Researcher: The target is the thiamin pyrophosphokinase thiamin-binding domain-containing protein from Meloidogyne.

Target sequence: MISRLFKPFDFVRQNADQLAVIAVDGPKTVLPNEWFTIWNSAKVRLCTDGAANNLVESCKSTKTKYPDLVVGDFDSITEDSKKYFESQKDCQVLKIDDQNTTDLTKTIGILMQKVGSFFVDKPLAAILVLGGLTGRFDHVMGTFNAMMLQIQGFPSIPIYLLDGTNVVMIVQQSDTNIELLEEPITGTCGLIPLVQRRTLVTTEGFKWELKETKLDYGHCVSSSNKIVKPQQLRIRSSEPIVFTFELKRSFGLV

Starting minibinder: MSRKAKRYYQKAALYYQEAISASPYAGSSDDKKEAMKYMKEFMKYAKKALKYIKKHGDDDDDDDKIRRILRRMLRKVRRAARRLQ

This is the structural model for those sequences.
Amino acid sequence: MISRLFKPFDFVRQNADQLAVIAVDGPKTVLPNEWFTIWNSAKVRLCTDGAANNLVESCKSTKTKYPDLVVGDFDSITEDSKKYFESQKDCQVLKIDDQNTTDLTKTIGILMQKVGSFFVDKPLAAILVLGGLTGRFDHVMGTFNAMMLQIQGFPSIPIYLLDGTNVVMIVQQSDTNIELLEEPITGTCGLIPLVQRRTLVTTEGFKWELKETKLDYGHCVSSSNKIVKPQQLRIRSSEPIVFTFELKRSFGLV
Amino acid sequence: MSRKAKRYYQKAALYYQEAISASPYAGSSDDKKEAMKYMKEFMKYAKKALKYIKKHGDDDDDDDKIRRILRRMLRKVRRAARRLQ
Repeated sequence: MISRLFKPFDFVRQNADQLAVIAVDGPKTVLPNEWFTIWNSAKVRLCTDGAANNLVESCKSTKTKYPDLVVGDFDSITEDSKKYFESQKDCQVLKIDDQNTTDLTKTIGILMQKVGSFFVDKPLAAILVLGGLTGRFDHVMGTFNAMMLQIQGFPSIPIYLLDGTNVVMIVQQSDTNIELLEEPITGTCGLIPLVQRRTLVTTEGFKWELKETKLDYGHCVSSSNKIVKPQQLRIRSSEPIVFTFELKRSFGLV
Repeated sequence: MSRKAKRYYQKAALYYQEAISASPYAGSSDDKKEAMKYMKEFMKYAKKALKYIKKHGDDDDDDDKIRRILRRMLRKVRRAARRLQ
């Protein structure tokens, strides 16, 4: 069985020079300072065309660095936003006319195509998606599919999603150890089946442990679980699953 | 840089990321096999990229930069492979 180790707080707090962040078309509310800290400290910043509109004002005020790449089919970006980003010296605005994939999938694809340009001295440690849990539900499901495609293509490179107080990751068919910081989490978490295959899960460090437990919609979903040993979490799964945990503060991975 | 050299470099860079991400956790026999698989794929595409740059390149600044990057990546992967022994 392949072993994995994930340290979601370390990517953002200590290894931001090895982090790629992707802003997606998320909520249109005011973003907390933690969002801007994560975005500005990352090595590479990408956004989808819909997310680009939401960034223009903060980029003009210099509160946020402009993205390295704006990627999409350009059905959502306004002409003013497109012109603004095209005028930035080191920002590329890339149109991808693939009707069979989401803008997030296109954006991850462009990141990985260019990984040898962005991550030479220090390797890419993680991809962090900012947003993606609000709005149309079919888009939320499309976001999970994009994350799954990334894990299938590059199983050694973790991808996380952060939206509000929610951290979402895909735990692979592996023996996975997870190290979390205790102070920034509420302890609430969930283990959610994702694929339509028989999924057996065994855990350590949770209040309600699973032992070769079948997870399946219509049978058992481990929602409202609790983290007991945040630095010693272990998940062994026969298929990919979602692991999600709750932060005390919105975007509080920093 | 030729289209083939660019494609081989992109593949090498991807396998480089996988190899370096997997190797620190390679304690079991299965973990070592996976890390060595990524290293082997990296070596294959890195050598192809260097071969096509030499054969079809115009020796411009991009070709020199990519050669330096690939050689640095090769050194790091070889070091990681020795640690798995």

Modeller: All structures and binding effects here come from computed models of the complex and its interface, not from measurements.

Researcher: What does the swap L14Q do in the binder's first helix?

Modeller: Predicted affinity is far higher, and this variant becomes the parent sequence. Leucine rests against target M112, V115 and F154. Glutamine gives up V115, keeps the others and adds a hydrogen bond to the M112 backbone. Its amide probably satisfies a polar group that leucine cannot.

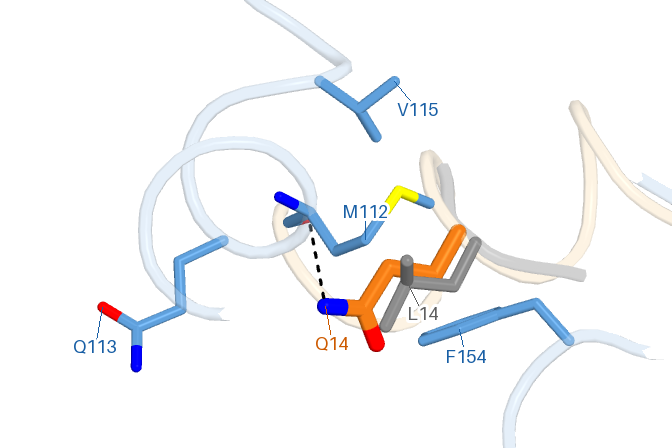
L14Q beside target M112, Q113, V115 and F154, with the old side chain gray, the new one orange and target residues blue. Only one of the repeated predictions is pictured each time, with dashes for its possible hydrogen bonds; only those that persist from model to model count as bonds in the text.

Researcher: What about Y16M in helix 1 with Y38N in helix 2?

Modeller: The pair underperforms badly in silico, so the parent sequence stays. Binder Y16 only grazes target V120, and Y38 brushes target P155 and S156, yet without them the binder cannot be placed reliably. The rings may support its fold, but neither swap can be blamed individually.

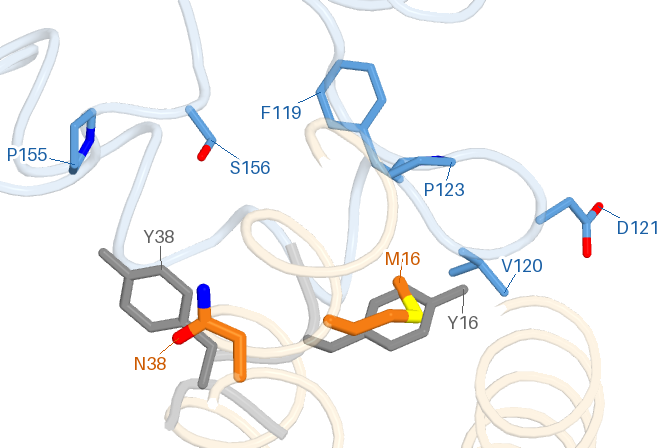
Y16M and Y38N with target F119, V120, D121, P123, P155 and S156.

Researcher: How does Q14N compare?

Modeller: It is predicted to bind worse and is dropped. Asparagine still meets target F154 but loses M112, hydrogen bond included. Elsewhere, binder Y16 and R72 gain contact with target V120, while binder Y9 loses its packing against target G116. An amide one carbon shorter apparently cannot reach the M112 backbone.

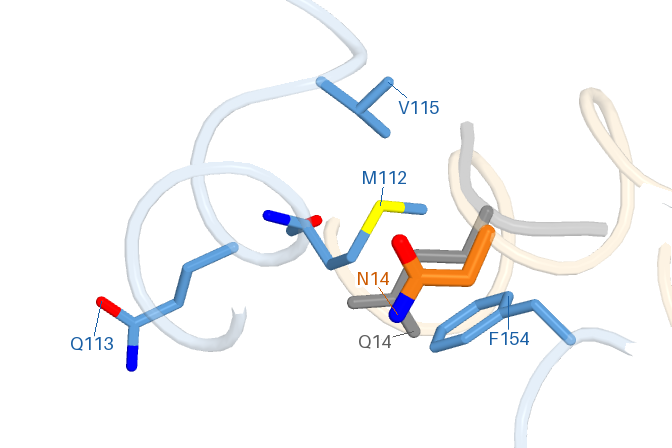
Q14N beside target M112, Q113, V115 and F154.

Researcher: And D31Q, in helix 2?

Modeller: That swap is computed to be unfavorable, so aspartate stays. Both residues lie against target S3 and hydrogen-bond to its backbone, but only aspartate also bonds to its side chain. The short carboxylate seems a better match for the serine hydroxyl.

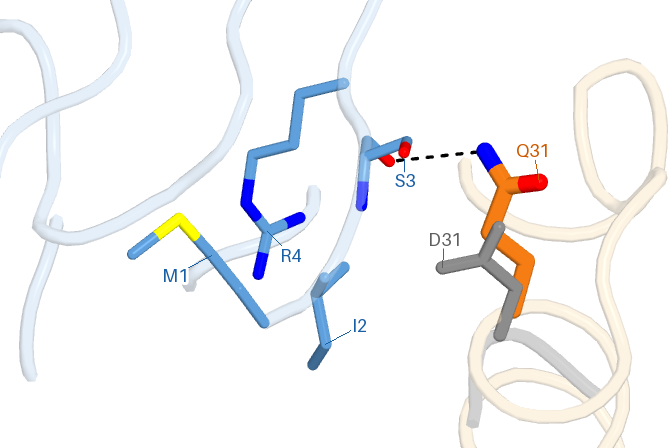
D31Q beside target M1, I2, S3 and R4.

Researcher: What happens with R72N in helix 3?

Modeller: Predicted affinity is about the same, and the parent sequence keeps arginine. The salt bridge to target D121 disappears, and asparagine finds no lasting partner. Meanwhile binder Q10 picks up target Q113, K114 and the V115 backbone. Either those gains compensate or the bridge contributes little.

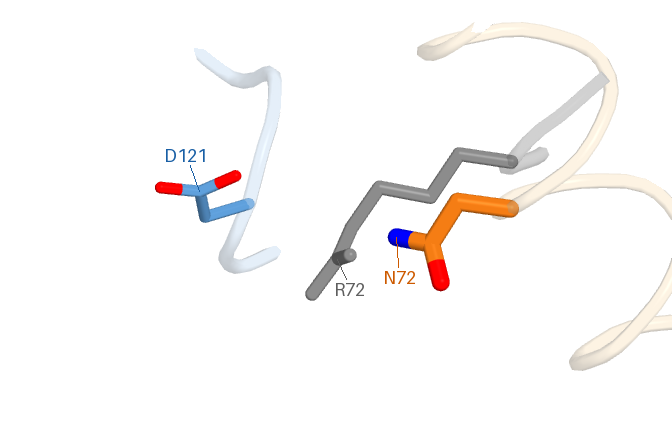
R72N beside target D121.

Researcher: How do Y9R in helix 1 and I69L in helix 3 fare together?

Modeller: They underperform in silico, and the variant is set aside. Tyrosine lies against target G116 and bonds to its backbone, whereas arginine merely skims target S117. Binder Q17 also loses its bond to target F119, though binder Q10 gains target Q113. Leucine keeps isoleucine's contact with target V120. The losses suggest Y9R is responsible, but this pair cannot establish that.

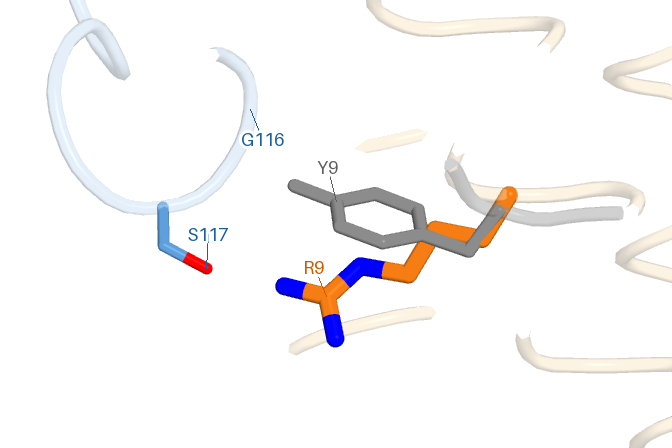
Y9R beside target G116 and S117.

Researcher: What does S21D do in helix 1?

Modeller: Predicted affinity is far lower, so serine stays. Serine sits against target S156, while the aspartate variant has no dependable docked arrangement. A plausible reason is the cost of pushing a negative charge, stripped of water, against this target loop.

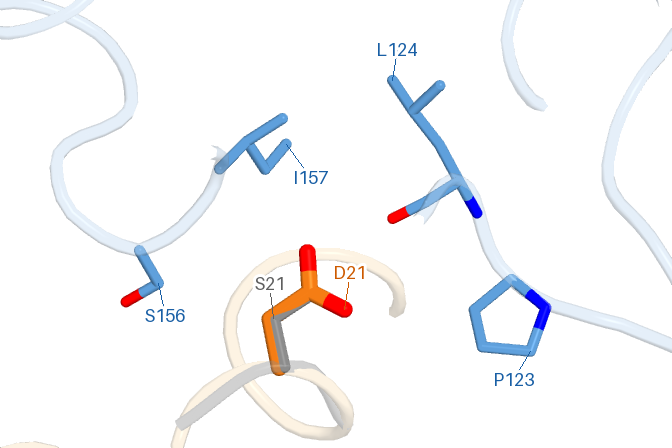
S21D, laid onto the earlier design's pose, with target P123, L124, S156 and I157.

Researcher: And I69L alone?

Modeller: This variant is predicted to bind better and becomes the parent sequence. Leucine touches target V120 as isoleucine does, but now binder Y16 and M73 close around that valine too, and Y16 bonds to its backbone. Moving the side chain's branch point may let these neighbors settle. This also points to Y9R as the liability in the earlier pair.

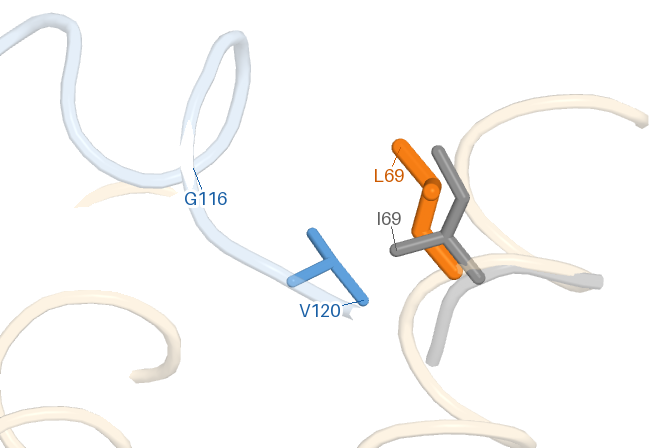
I69L beside target G116 and V120.

Researcher: What about Q17N in helix 1?

Modeller: It is computed to be roughly neutral, and glutamine is retained. Asparagine preserves the hydrogen bonds to the backbone of target F119 and L124 but loses the packing against V115 and P123. Binder S21 adds a bond to the L124 backbone. The amide's bonds may matter more here than its length.

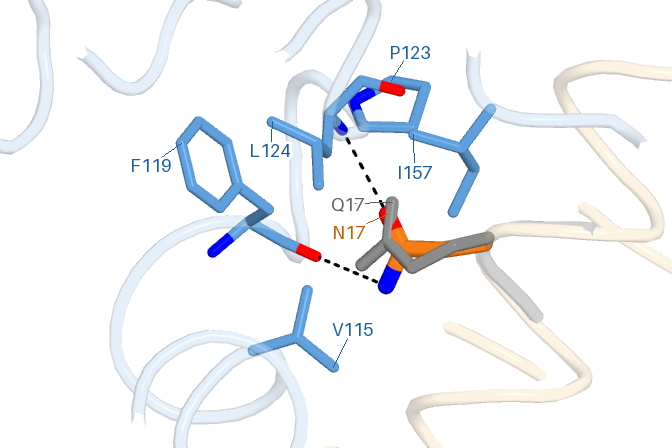
Q17N among target V115, F119, P123, L124 and I157.

Researcher: Suppose D31Q is combined with M73F in helix 3?

Modeller: The combination is computed to be strongly unfavorable and is discarded. Glutamine again misses the side chain of target S3, and binder D30 loses its bond to target M1. Methionine's packing against target V120 gives way to glancing contacts with G116, F119 and V120, and binder Y16 lets go of V120. Both sites plausibly contribute.

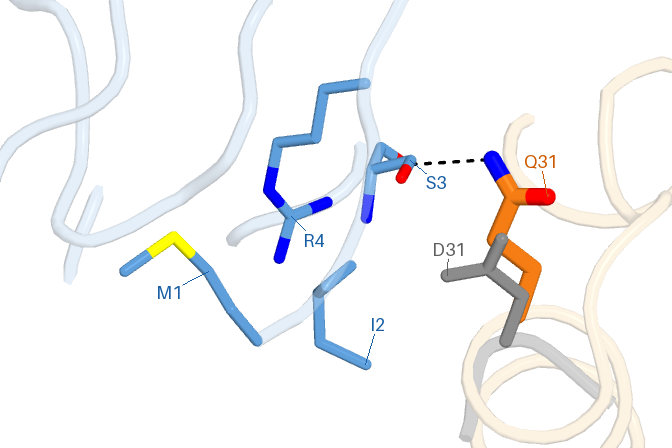
D31Q with target M1, I2, S3 and R4.

Researcher: How does Y16I fare?

Modeller: It is predicted to bind far worse, so tyrosine stays. In the parent sequence, Y16 leans on target V120 and bonds to its backbone. With isoleucine, no trustworthy complex emerges. Together with the variant containing Y16M, this suggests the position needs tyrosine's ring, its hydroxyl or both.

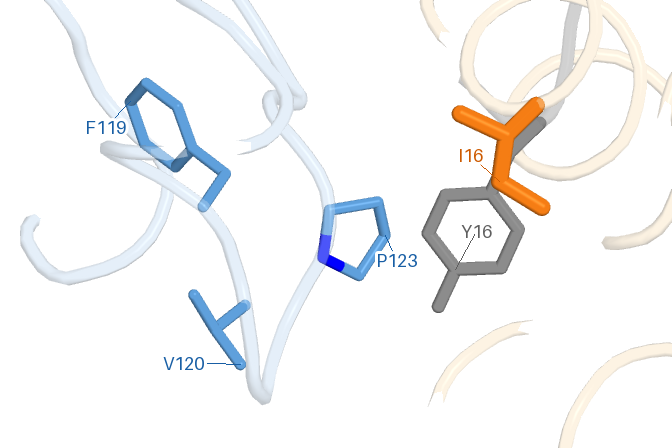
Y16I beside target F119, V120 and P123.

Researcher: What about Q14R together with K76R in helix 3?

Modeller: Predicted affinity is lower, and neither swap is kept. Binder R14 still touches target M112 and F154 but lacks the bond to the M112 backbone. Binder R76 keeps lysine's contacts with target D121 and adds a bond to the V120 backbone. The loss at 14 may outweigh that gain, although the effects are not separated.

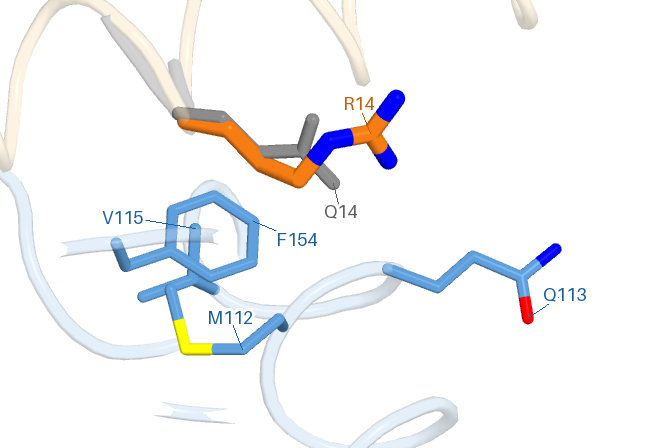
Q14R beside target M112, Q113, V115 and F154.

Researcher: And Q14I?

Modeller: Isoleucine underperforms in silico, leaving glutamine in place. It maintains the packing with target M112 and F154, but its side chain cannot hydrogen-bond. Leucine, asparagine, arginine and isoleucine all miss the bond to the M112 backbone, making it the likeliest source of glutamine's advantage.

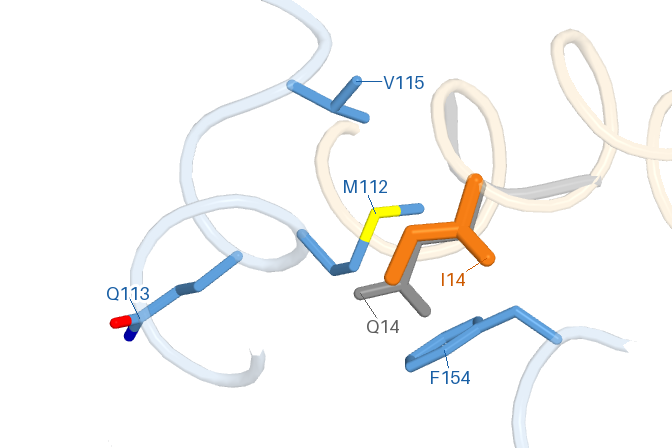
Q14I beside target M112, Q113, V115 and F154.

Researcher: What do R3K and P24N, both in helix 1, do?

Modeller: The variant outperforms the parent sequence in silico and replaces it. Neither position engages the target consistently, before or after, so direct contacts do not explain this. Elsewhere, binder Y16 takes over from Q17 against target P123, and binder S21 bonds to the backbone of target S156. Removing a proline might relax the helix, but the credit belongs to the pair.

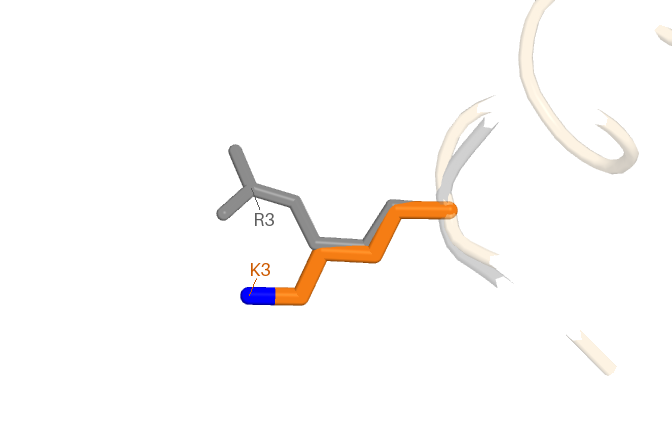
R3K, with no target residue close enough to be drawn.

Researcher: What happens with A13V in the same helix?

Modeller: Predicted affinity is much lower, so alanine remains. It makes only faint contact with target V115 and G116, and valine presses against both. However, binder Y9 loses its hold on G116, and binder Q14 loses its packing with target M112. The extra bulk probably wedges the helix away from this patch.

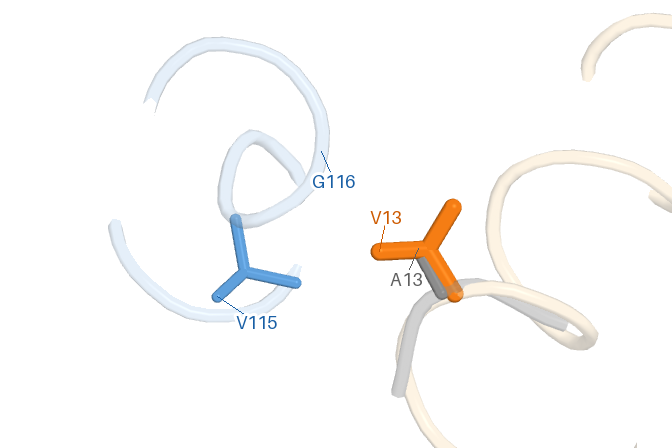
A13V beside target V115 and G116.

Researcher: And M73F by itself?

Modeller: It is computed to be unfavorable and is not carried forward. Phenylalanine touches target V120 as methionine does, but binder Y16 loses target V120 and P123. Binder R72 and Q17 pick up those residues, apparently without making up the difference. Y16 loses its contacts in both variants containing F73, suggesting that the rigid ring crowds it where flexible methionine does not.

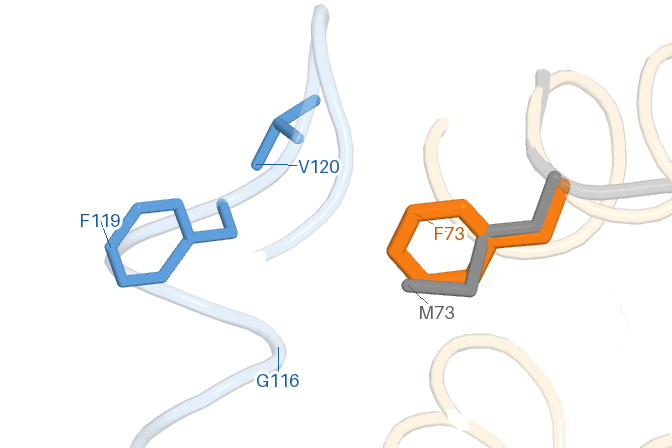
M73F beside target G116, F119 and V120.

Researcher: How does S21V compare?

Modeller: It performs about equally in silico, so serine is kept. Valine gives up the bond to the backbone of target S156 but still touches that residue and reaches target P123. Binder Y16 loses P123, while binder R72 gains target V120. Packing may offset the lost bond, which suggests that aspartate's problem here is charge more than size.

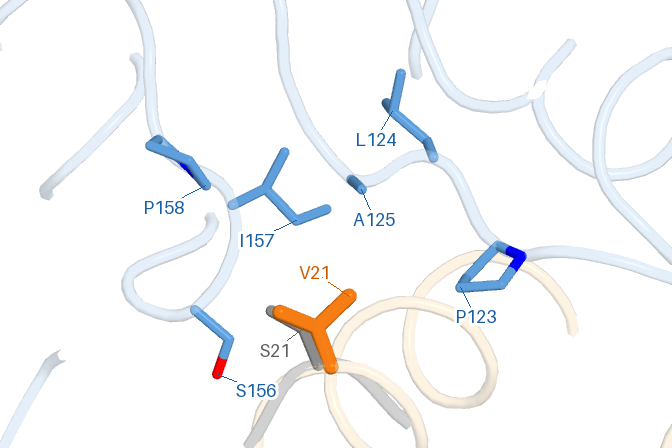
S21V among target P123, L124, A125, S156, I157 and P158.

Researcher: Which design comes out best overall?

Modeller: The one carrying R3K, L14Q, P24N and I69L. It is predicted to bind far better than the starting design, and its interface is modelled with confidence.

Final sequence: MSKKAKRYYQKAAQYYQEAISASNYAGSSDDKKEAMKYMKEFMKYAKKALKYIKKHGDDDDDDDKIRRLLRRMLRKVRRAARRLQ

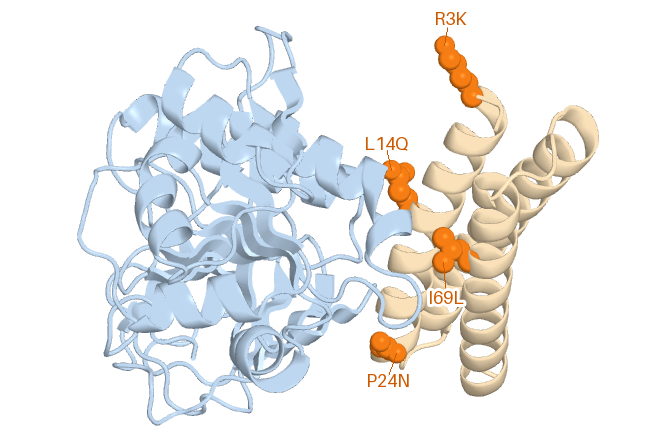
The whole final complex, with the target pale blue, the binder pale orange and side chains that differ from the start as orange spheres.

Researcher: What does this target want from a binder?

Modeller: The predictions favor side chains that hydrogen-bond to the target's backbone while nestling against nearby nonpolar groups. On binder helix 1, that means tyrosine at 9 for target G116, glutamine at 14 for M112, tyrosine at 16 for V120, and an amide of either length at 17 for F119 and L124. Binder position 13 favors alanine over valine, and 21 accepts small, uncharged serine or valine.

On helix 3, the models favor leucine at 69 and methionine at 73, joining Y16 around target V120. Binder K76 holds target D121, while the R72 salt bridge appears dispensable. On helix 2, aspartate at 31 suits target S3. Binder E18, I20, Y25, D30 and E34 also contact the target, but no variant probes them.

The predictions argue against extra bulk at binder position 13, negative charge at 21, phenylalanine at 73, replacing the tyrosines at 9 and 16, and giving up hydrogen bonds at 14 or 31. Judge each swap by its neighbors too, since a side chain can keep or gain contacts while dislodging more useful ones nearby.